The binder, a nanobody, covers a surface made of a helix face and neighbouring strands and loops. That surface belongs to the target, a winged helix-turn-helix transcriptional regulator from Elizabethkingia. All structures and binding outcomes here are computed, and none comes from an assay.

Target sequence: MRTTSIIANKAINKESIYDRIIKGLTKIKKGSFRDIAEASGLSEQQVWKRLSELERMGMIEYTDEIRICKISGRSVGVWRLL

Starting nanobody: QVQLQESGGGLVQAGGSLRLSCAASGSDVSGIPVGWYRQAPGKQRELVAVIQRQSTDYADSVKGRFTISRDNAKNTVYLQMDSLRPEDTAVYYCNAGLNIFDEPQYWGQGTQVTVSS

Numbering runs sequentially along each chain, not by an antibody scheme. Each trial mutates the best binder so far, called the parent, and is compared with it.

## Trial 1

Problem: In CDR3, F101 packs against target W48, L51 and W79, and D102 forms a salt bridge with target K49. Is predicted binding enhanced by F101V and D102E?

Solution: No, diminished, so the parent stays. No reliable pose emerges. Valine may be too short to reach the ring's hydrophobic partners.

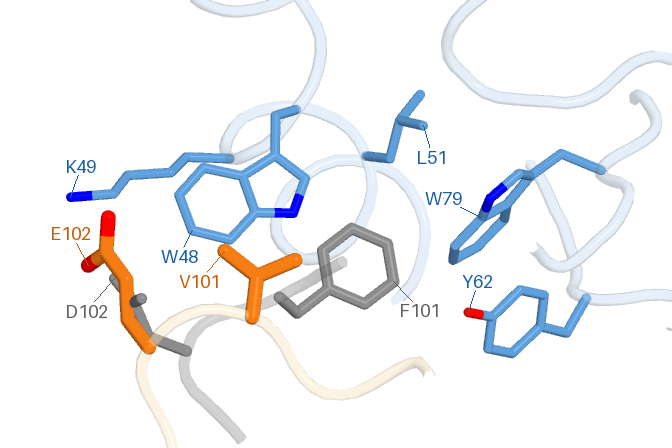
F101V and D102E overlaid on the parent's pose near target W48, K49, L51 and W79, with old side chains gray, new ones orange and target residues blue. Only one of the repeated predictions is pictured each time, with dashes for its possible hydrogen bonds; the discussion ignores those that don't recur across predictions.

## Trial 2

Problem: D57 in CDR2 lies against target R67 and I68 and hydrogen-bonds to the I68 backbone. D102 pairs with target K49. Does D57S with D102E bind better or worse in the model?

Solution: Much worse, with no dependable pose. Serine lacks aspartate's charge and reach, which may matter beside an arginine.

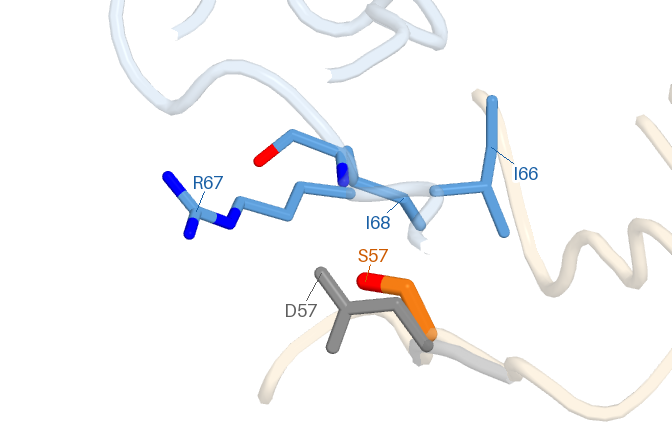
D57S overlaid on the parent's pose near target I66, R67 and I68.

## Trial 3

Problem: D57 holds the target's I68 backbone, and F101 meets target W48, L51 and W79. Is the predicted effect of D57E and F101I positive, negative or null?

Solution: Strongly negative, and the pose is uncertain. Both mutations keep the chemical class, so length or shape may be at fault.

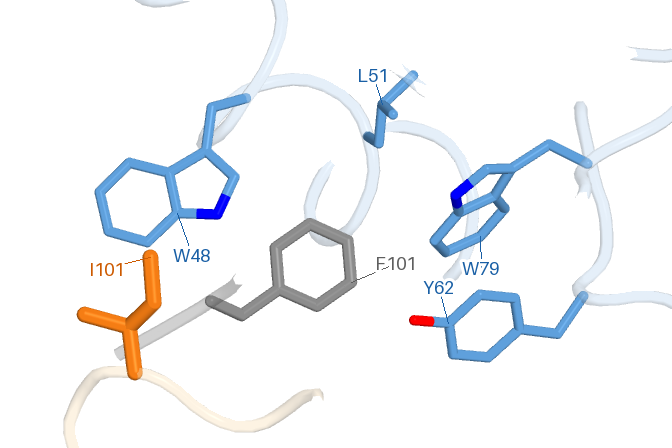
F101I overlaid on the parent's pose near target W48, L51 and W79.

## Trial 4

Problem: R53 in CDR2 forms a salt bridge with target D64, while L98 in CDR3 grazes target Y62. Can I order R53K with L98E without expecting to lose binding?

Solution: Yes, predicted binding improves, and this becomes the parent. K53 keeps the bridge and E98 still grazes Y62. Binder N99 gains packing on target S75 and F101 on target K49, while I100 leaves target W48. CDR3 may sit better, but the contacts do not single out either mutation.

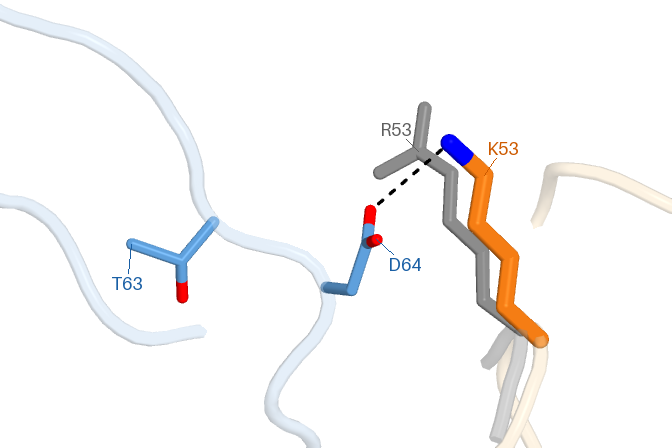
R53K beside target T63 and D64.

## Trial 5

Problem: N99 packs against and hydrogen-bonds to target S75, and F101 now rests on target W48 and K49. Do N99S and F101W enhance predicted binding?

Solution: No, they diminish it. S99 only brushes the target strands, and W101 moves to target S52 and W79. The lost hydrogen bond or the bulkier ring could be responsible.

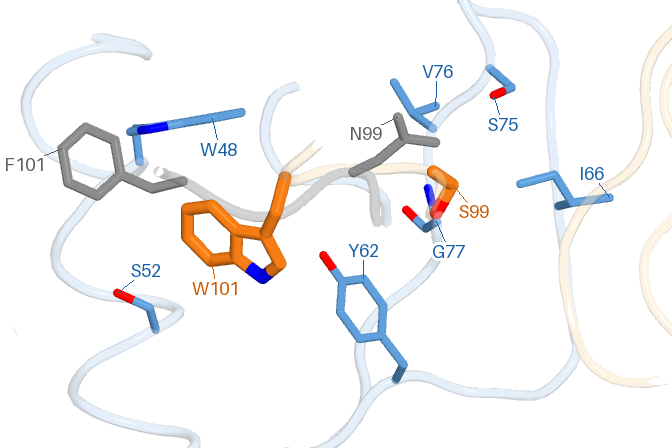
N99S and F101W near target W48, S52, Y62 and S75.

## Trial 6

Problem: G97 in CDR3 makes no lasting contact, and F101 rests on target W48 and K49. Is G97R with F101L predicted to bind better or worse?

Solution: Better, and both mutations carry forward. R97 hydrogen-bonds to target S75, including its backbone, as binder N99 lets go. L101 packs against target W48, L51, S52 and W79, and binder Q52 gains a hydrogen bond to target Y62. Arginine's reach and leucine's fit against the helix may both help.

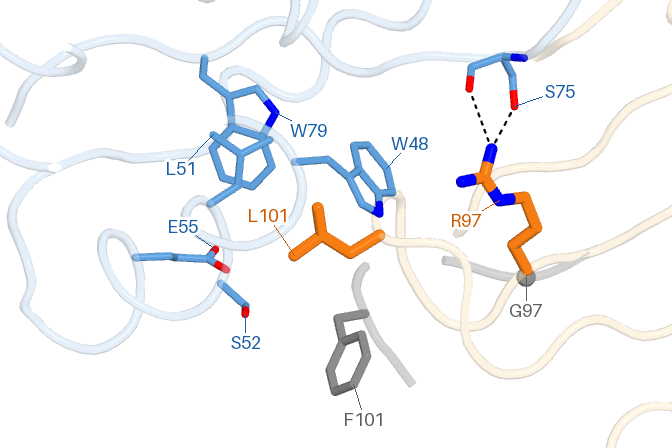
F101L and G97R near target W48, L51, S75 and W79, with the old binder overlaid on the new pose.

## Trial 7

Problem: S55 in CDR2 packs against target E65 and hydrogen-bonds to the target's I66 backbone. L101 sits by target W48 and W79. What is the predicted effect of S55Y and L101I?

Solution: Negative. Y55 lies on target D64 and E65 without the backbone bond, I101 shifts to target Y62, and binder Q52 loses Y62. Tyrosine probably holds its hydroxyl too far out to replace serine's.

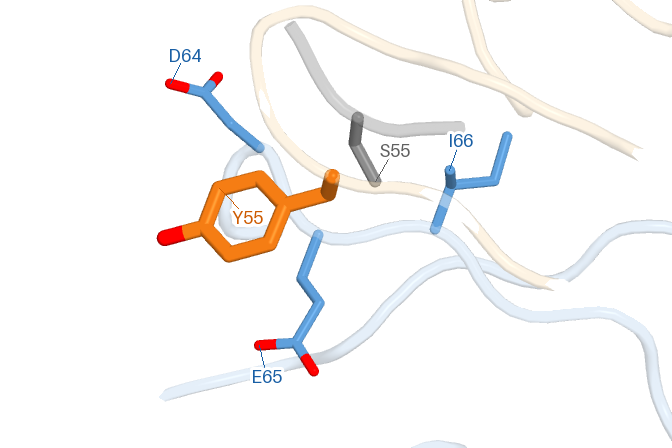
S55Y beside target D64, E65 and I66.

## Trial 8

Problem: In CDR2, I51 only grazes target I66, and Y58 only grazes target I68. Can I order I51L with Y58I and expect to keep binding?

Solution: No, predicted binding falls sharply, with no reliable pose. Such light contacts do not explain this, though these residues may support the loop's shape.

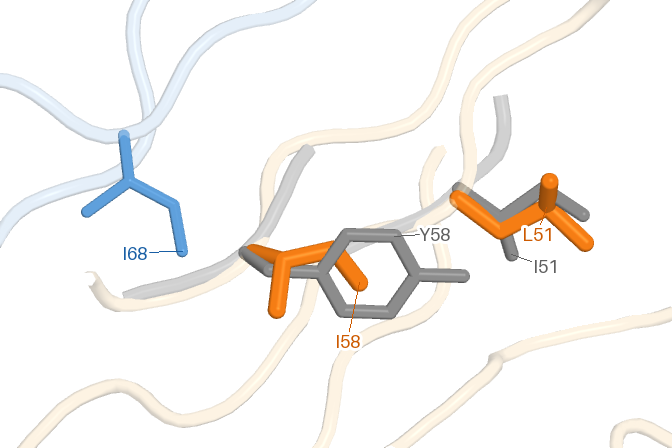
Y58I and I51L overlaid on the parent's pose near target I68.

## Trial 9

Problem: S55 bonds to the target's I66 backbone, and L101 meets target W48, L51, S52 and W79. Is modelled binding enhanced by S55T and L101F?

Solution: No, diminished. T55 keeps its bond and adds one to the target's D64 backbone, and F101 keeps leucine's partners. Binder I100 loses target I66 and V76, which may outweigh the gain.

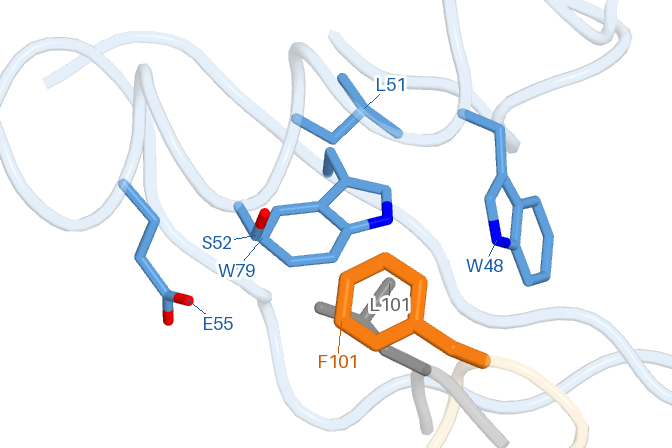
L101F among target W48, L51, S52 and W79.

## Trial 10

Problem: K53 pairs with target D64, and I100 in CDR3 packs against target Y62, I66, V76 and G77. Should I expect K53S with I100M to bind better or worse?

Solution: Worse, by prediction. S53 touches D64 but cannot form a salt bridge, M100 loses V76, and binder Q52 loses Y62. Both charge pairing and packing appear to suffer.

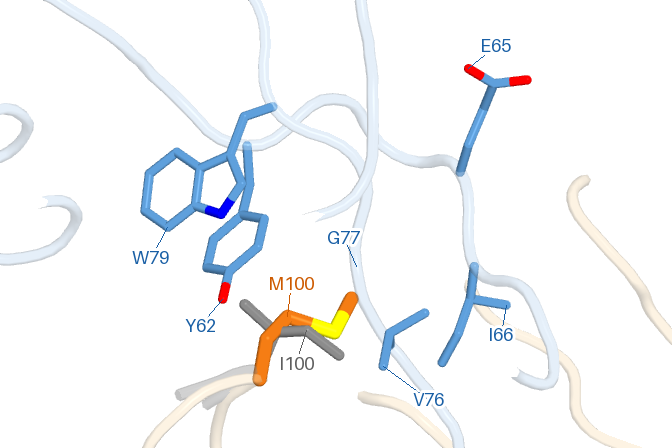
I100M near target Y62, I66, V76 and G77.

## Trial 11

Problem: D57 bonds to the target's I68 backbone, and A59 in CDR2 just brushes I68. How do D57S and A59M affect predicted affinity?

Solution: Very negatively, with no trustworthy pose. D57S has now fared badly with different partners, which suggests that the aspartate matters.

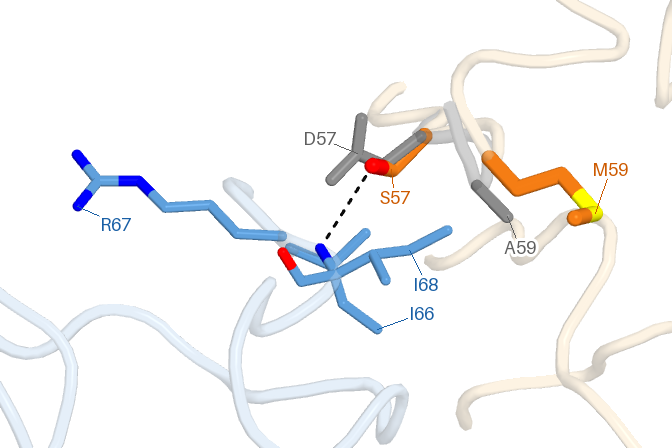
D57S and A59M near target I66, R67 and I68.

## Trial 12

Problem: P33 in CDR1 packs against target I66, and D102 now only grazes target W48. Can I order P33L with D102E without risking predicted binding?

Solution: No, it likely drops. L33 keeps I66, while E102 has no stable contact. Binder Q52 loses target Y62 and R97 loses the target's S75 backbone, so the cost may be indirect.

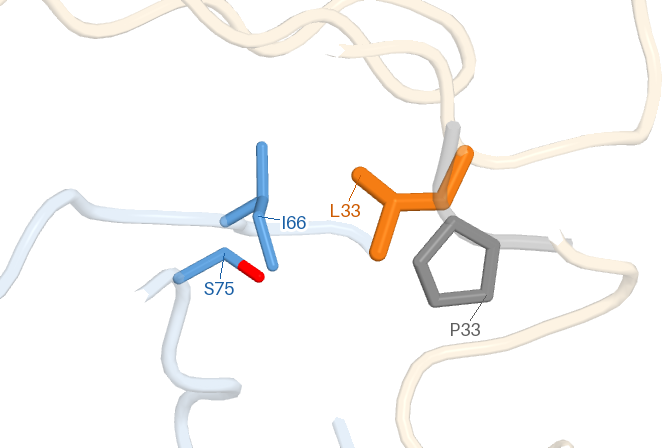
P33L beside target I66 and S75.

## Trial 13

Problem: V50 in CDR2 packs against target I66 and I68, and R97 hydrogen-bonds to target S75. Is predicted binding enhanced by V50A and R97I?

Solution: No, greatly diminished, and the pose is uncertain. Alanine offers less hydrophobic surface and isoleucine's side chain cannot hydrogen-bond, so either could contribute.

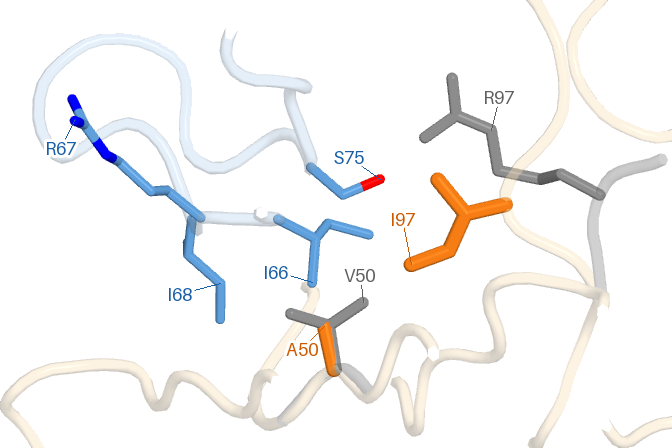
R97I and V50A overlaid on the parent's pose near target I66, I68 and S75.

## Trial 14

Problem: P33 touches target I66, and I100 meets target Y62, I66, V76 and G77. Does P33N with I100L bind better or worse in the model?

Solution: Worse. N33 trades I66 packing for a hydrogen bond to target S75, L100 keeps only Y62 and I66, and binder Q52 loses Y62. The polar gain apparently fails to repay these losses.

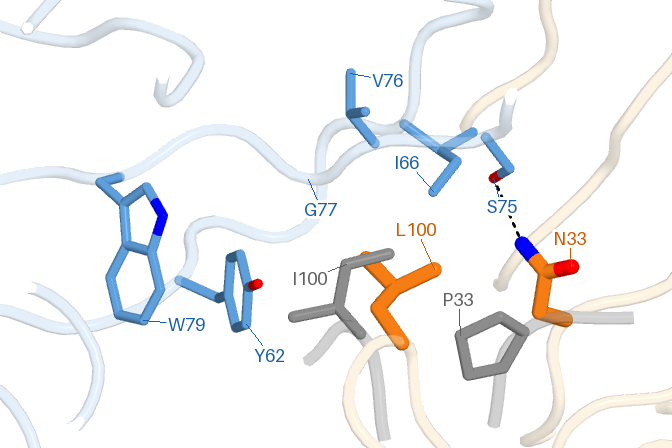
I100L and P33N near target Y62, I66, S75 and V76.

## Trial 15

Problem: P33 and I100 both pack against target I66. Is the computed effect of P33L and I100F positive, negative or null?

Solution: Strongly negative. Both new residues keep their partners, but binder Q52 loses target Y62 and R97 loses the target's S75 backbone. The added bulk may push these neighbours out of position.

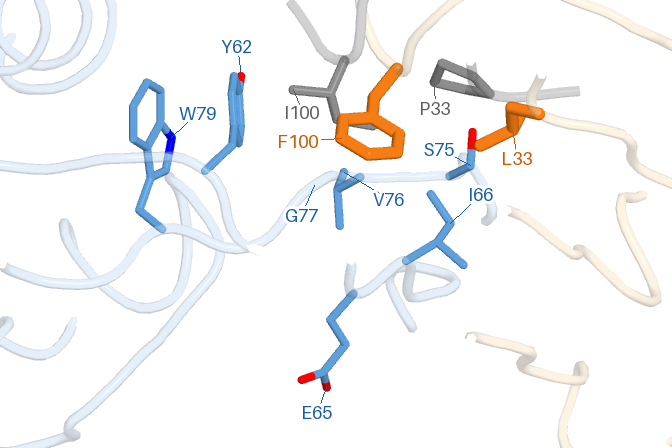
I100F and P33L near target Y62, I66, S75 and V76.

## Trial 16

Problem: D57 and R97 hydrogen-bond to the backbone of target I68 and S75, respectively. Can I order D57E with R97D and expect binding to hold?

Solution: No, predicted binding drops steeply. The pose shifts: E57 moves to target I66, D97 bonds to target Y62 and the G77 backbone, and binder L47 leaves target R74 and S75. The original backbone bonds probably help keep the binder aligned.

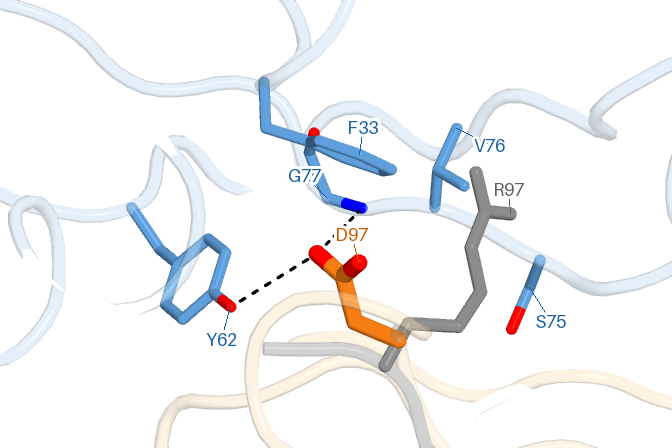
R97D near target Y62, S75, V76 and G77, with the old binder overlaid on the new pose.

## Trial 17

Problem: V50 lies against target I66 and I68, and R97 bonds to target S75. Do V50I and R97F enhance modelled binding?

Solution: No, they greatly diminish it, leaving no reliable pose. Every replacement of R97 has fared badly, consistent with a need for its hydrogen bonds, though V50I may also crowd the site.

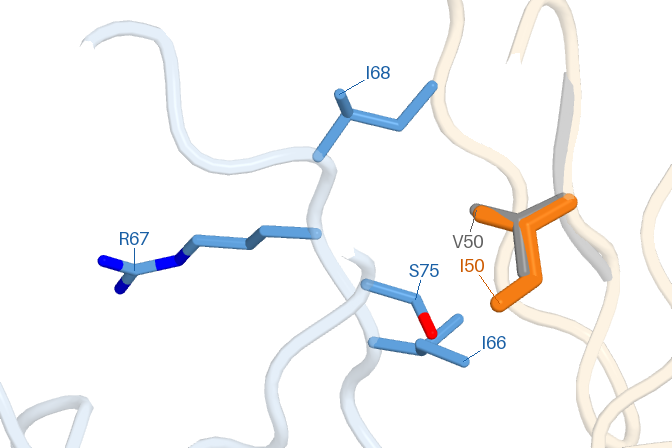
V50I overlaid on the parent's pose near target I66, I68 and S75.

## Trial 18

Problem: L101 packs against target W48, L51, S52 and W79, and D102 grazes W48. Is L101I with D102E predicted to bind better or worse?

Solution: Worse. I101 makes no lasting contact, and E102 still grazes W48. Binder Q52 loses target Y62 and R97 loses the target's S75 backbone. Branching close to the main chain may suit position 101 poorly.

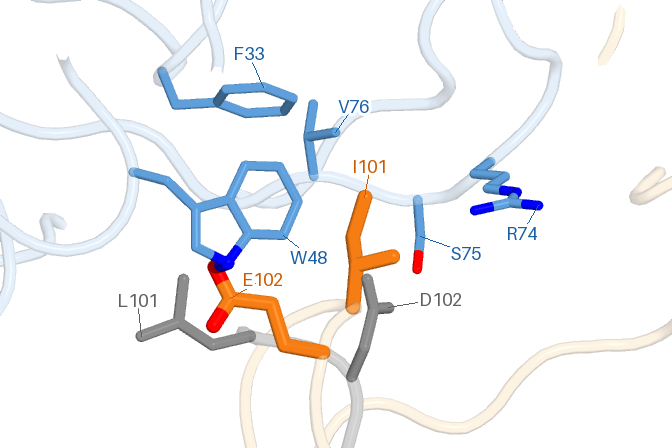
L101I and D102E near target W48, R74 and S75, with the old binder overlaid on the new pose.

## Trial 19

Problem: P33 touches target I66. Q52 in CDR2 packs against target Y62 and I66 and hydrogen-bonds to Y62. What is the predicted effect of P33V and Q52H?

Solution: Positive, so both carry forward. V33 and H52 keep those contacts, binder V50 gains target S75, and I100 loses target V76. Compact valine and a hydrogen-bonding ring may fit more snugly, but their contributions cannot be separated.

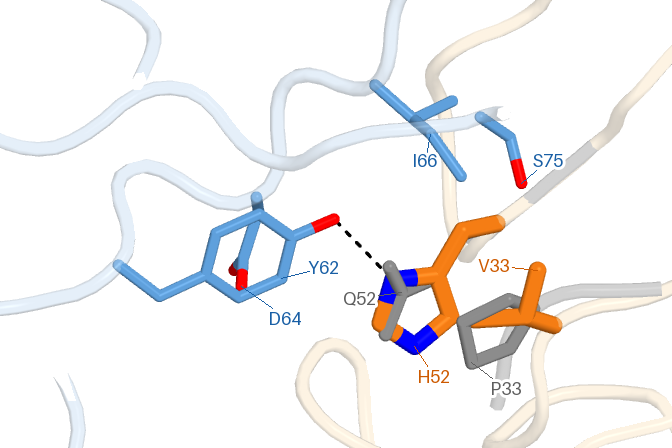
Q52H and P33V near target Y62, I66 and S75.

## The resulting design

The best design overall carries P33V, Q52H, R53K, G97R, L98E and F101L. It is predicted to bind far better than the starting nanobody, with a confidently modelled interface.

Final sequence: QVQLQESGGGLVQAGGSLRLSCAASGSDVSGIVVGWYRQAPGKQRELVAVIHKQSTDYADSVKGRFTISRDNAKNTVYLQMDSLRPEDTAVYYCNARENILDEPQYWGQGTQVTVSS

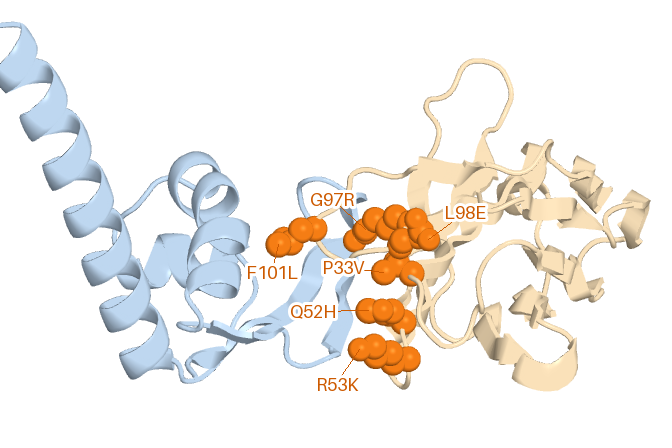
The final complex, with the target pale blue, the binder pale orange and the mutated side chains as orange spheres.

## What this target wants

Mutations always came in pairs, so preferences at single positions are inferences. The predictions favor moderately sized hydrophobic side chains: binder V33, V50 and I100 around target I66, framework L47 on target I68, and L101 against target W48, L51 and W79.

They also favor well-placed polar groups. Binder S55, D57 and R97 hydrogen-bond to the backbone of target I66, I68 and S75, respectively, and H52 bonds to target Y62. Binder K53 forms a salt bridge with target D64, and E103 with target R74.

The predictions argue most strongly against replacing D57 or R97. They also disfavor changing V50, I100 or the I51 and Y58 pair, lengthening D102, placing leucine or asparagine at 33, and putting valine, isoleucine or an aromatic ring at 101.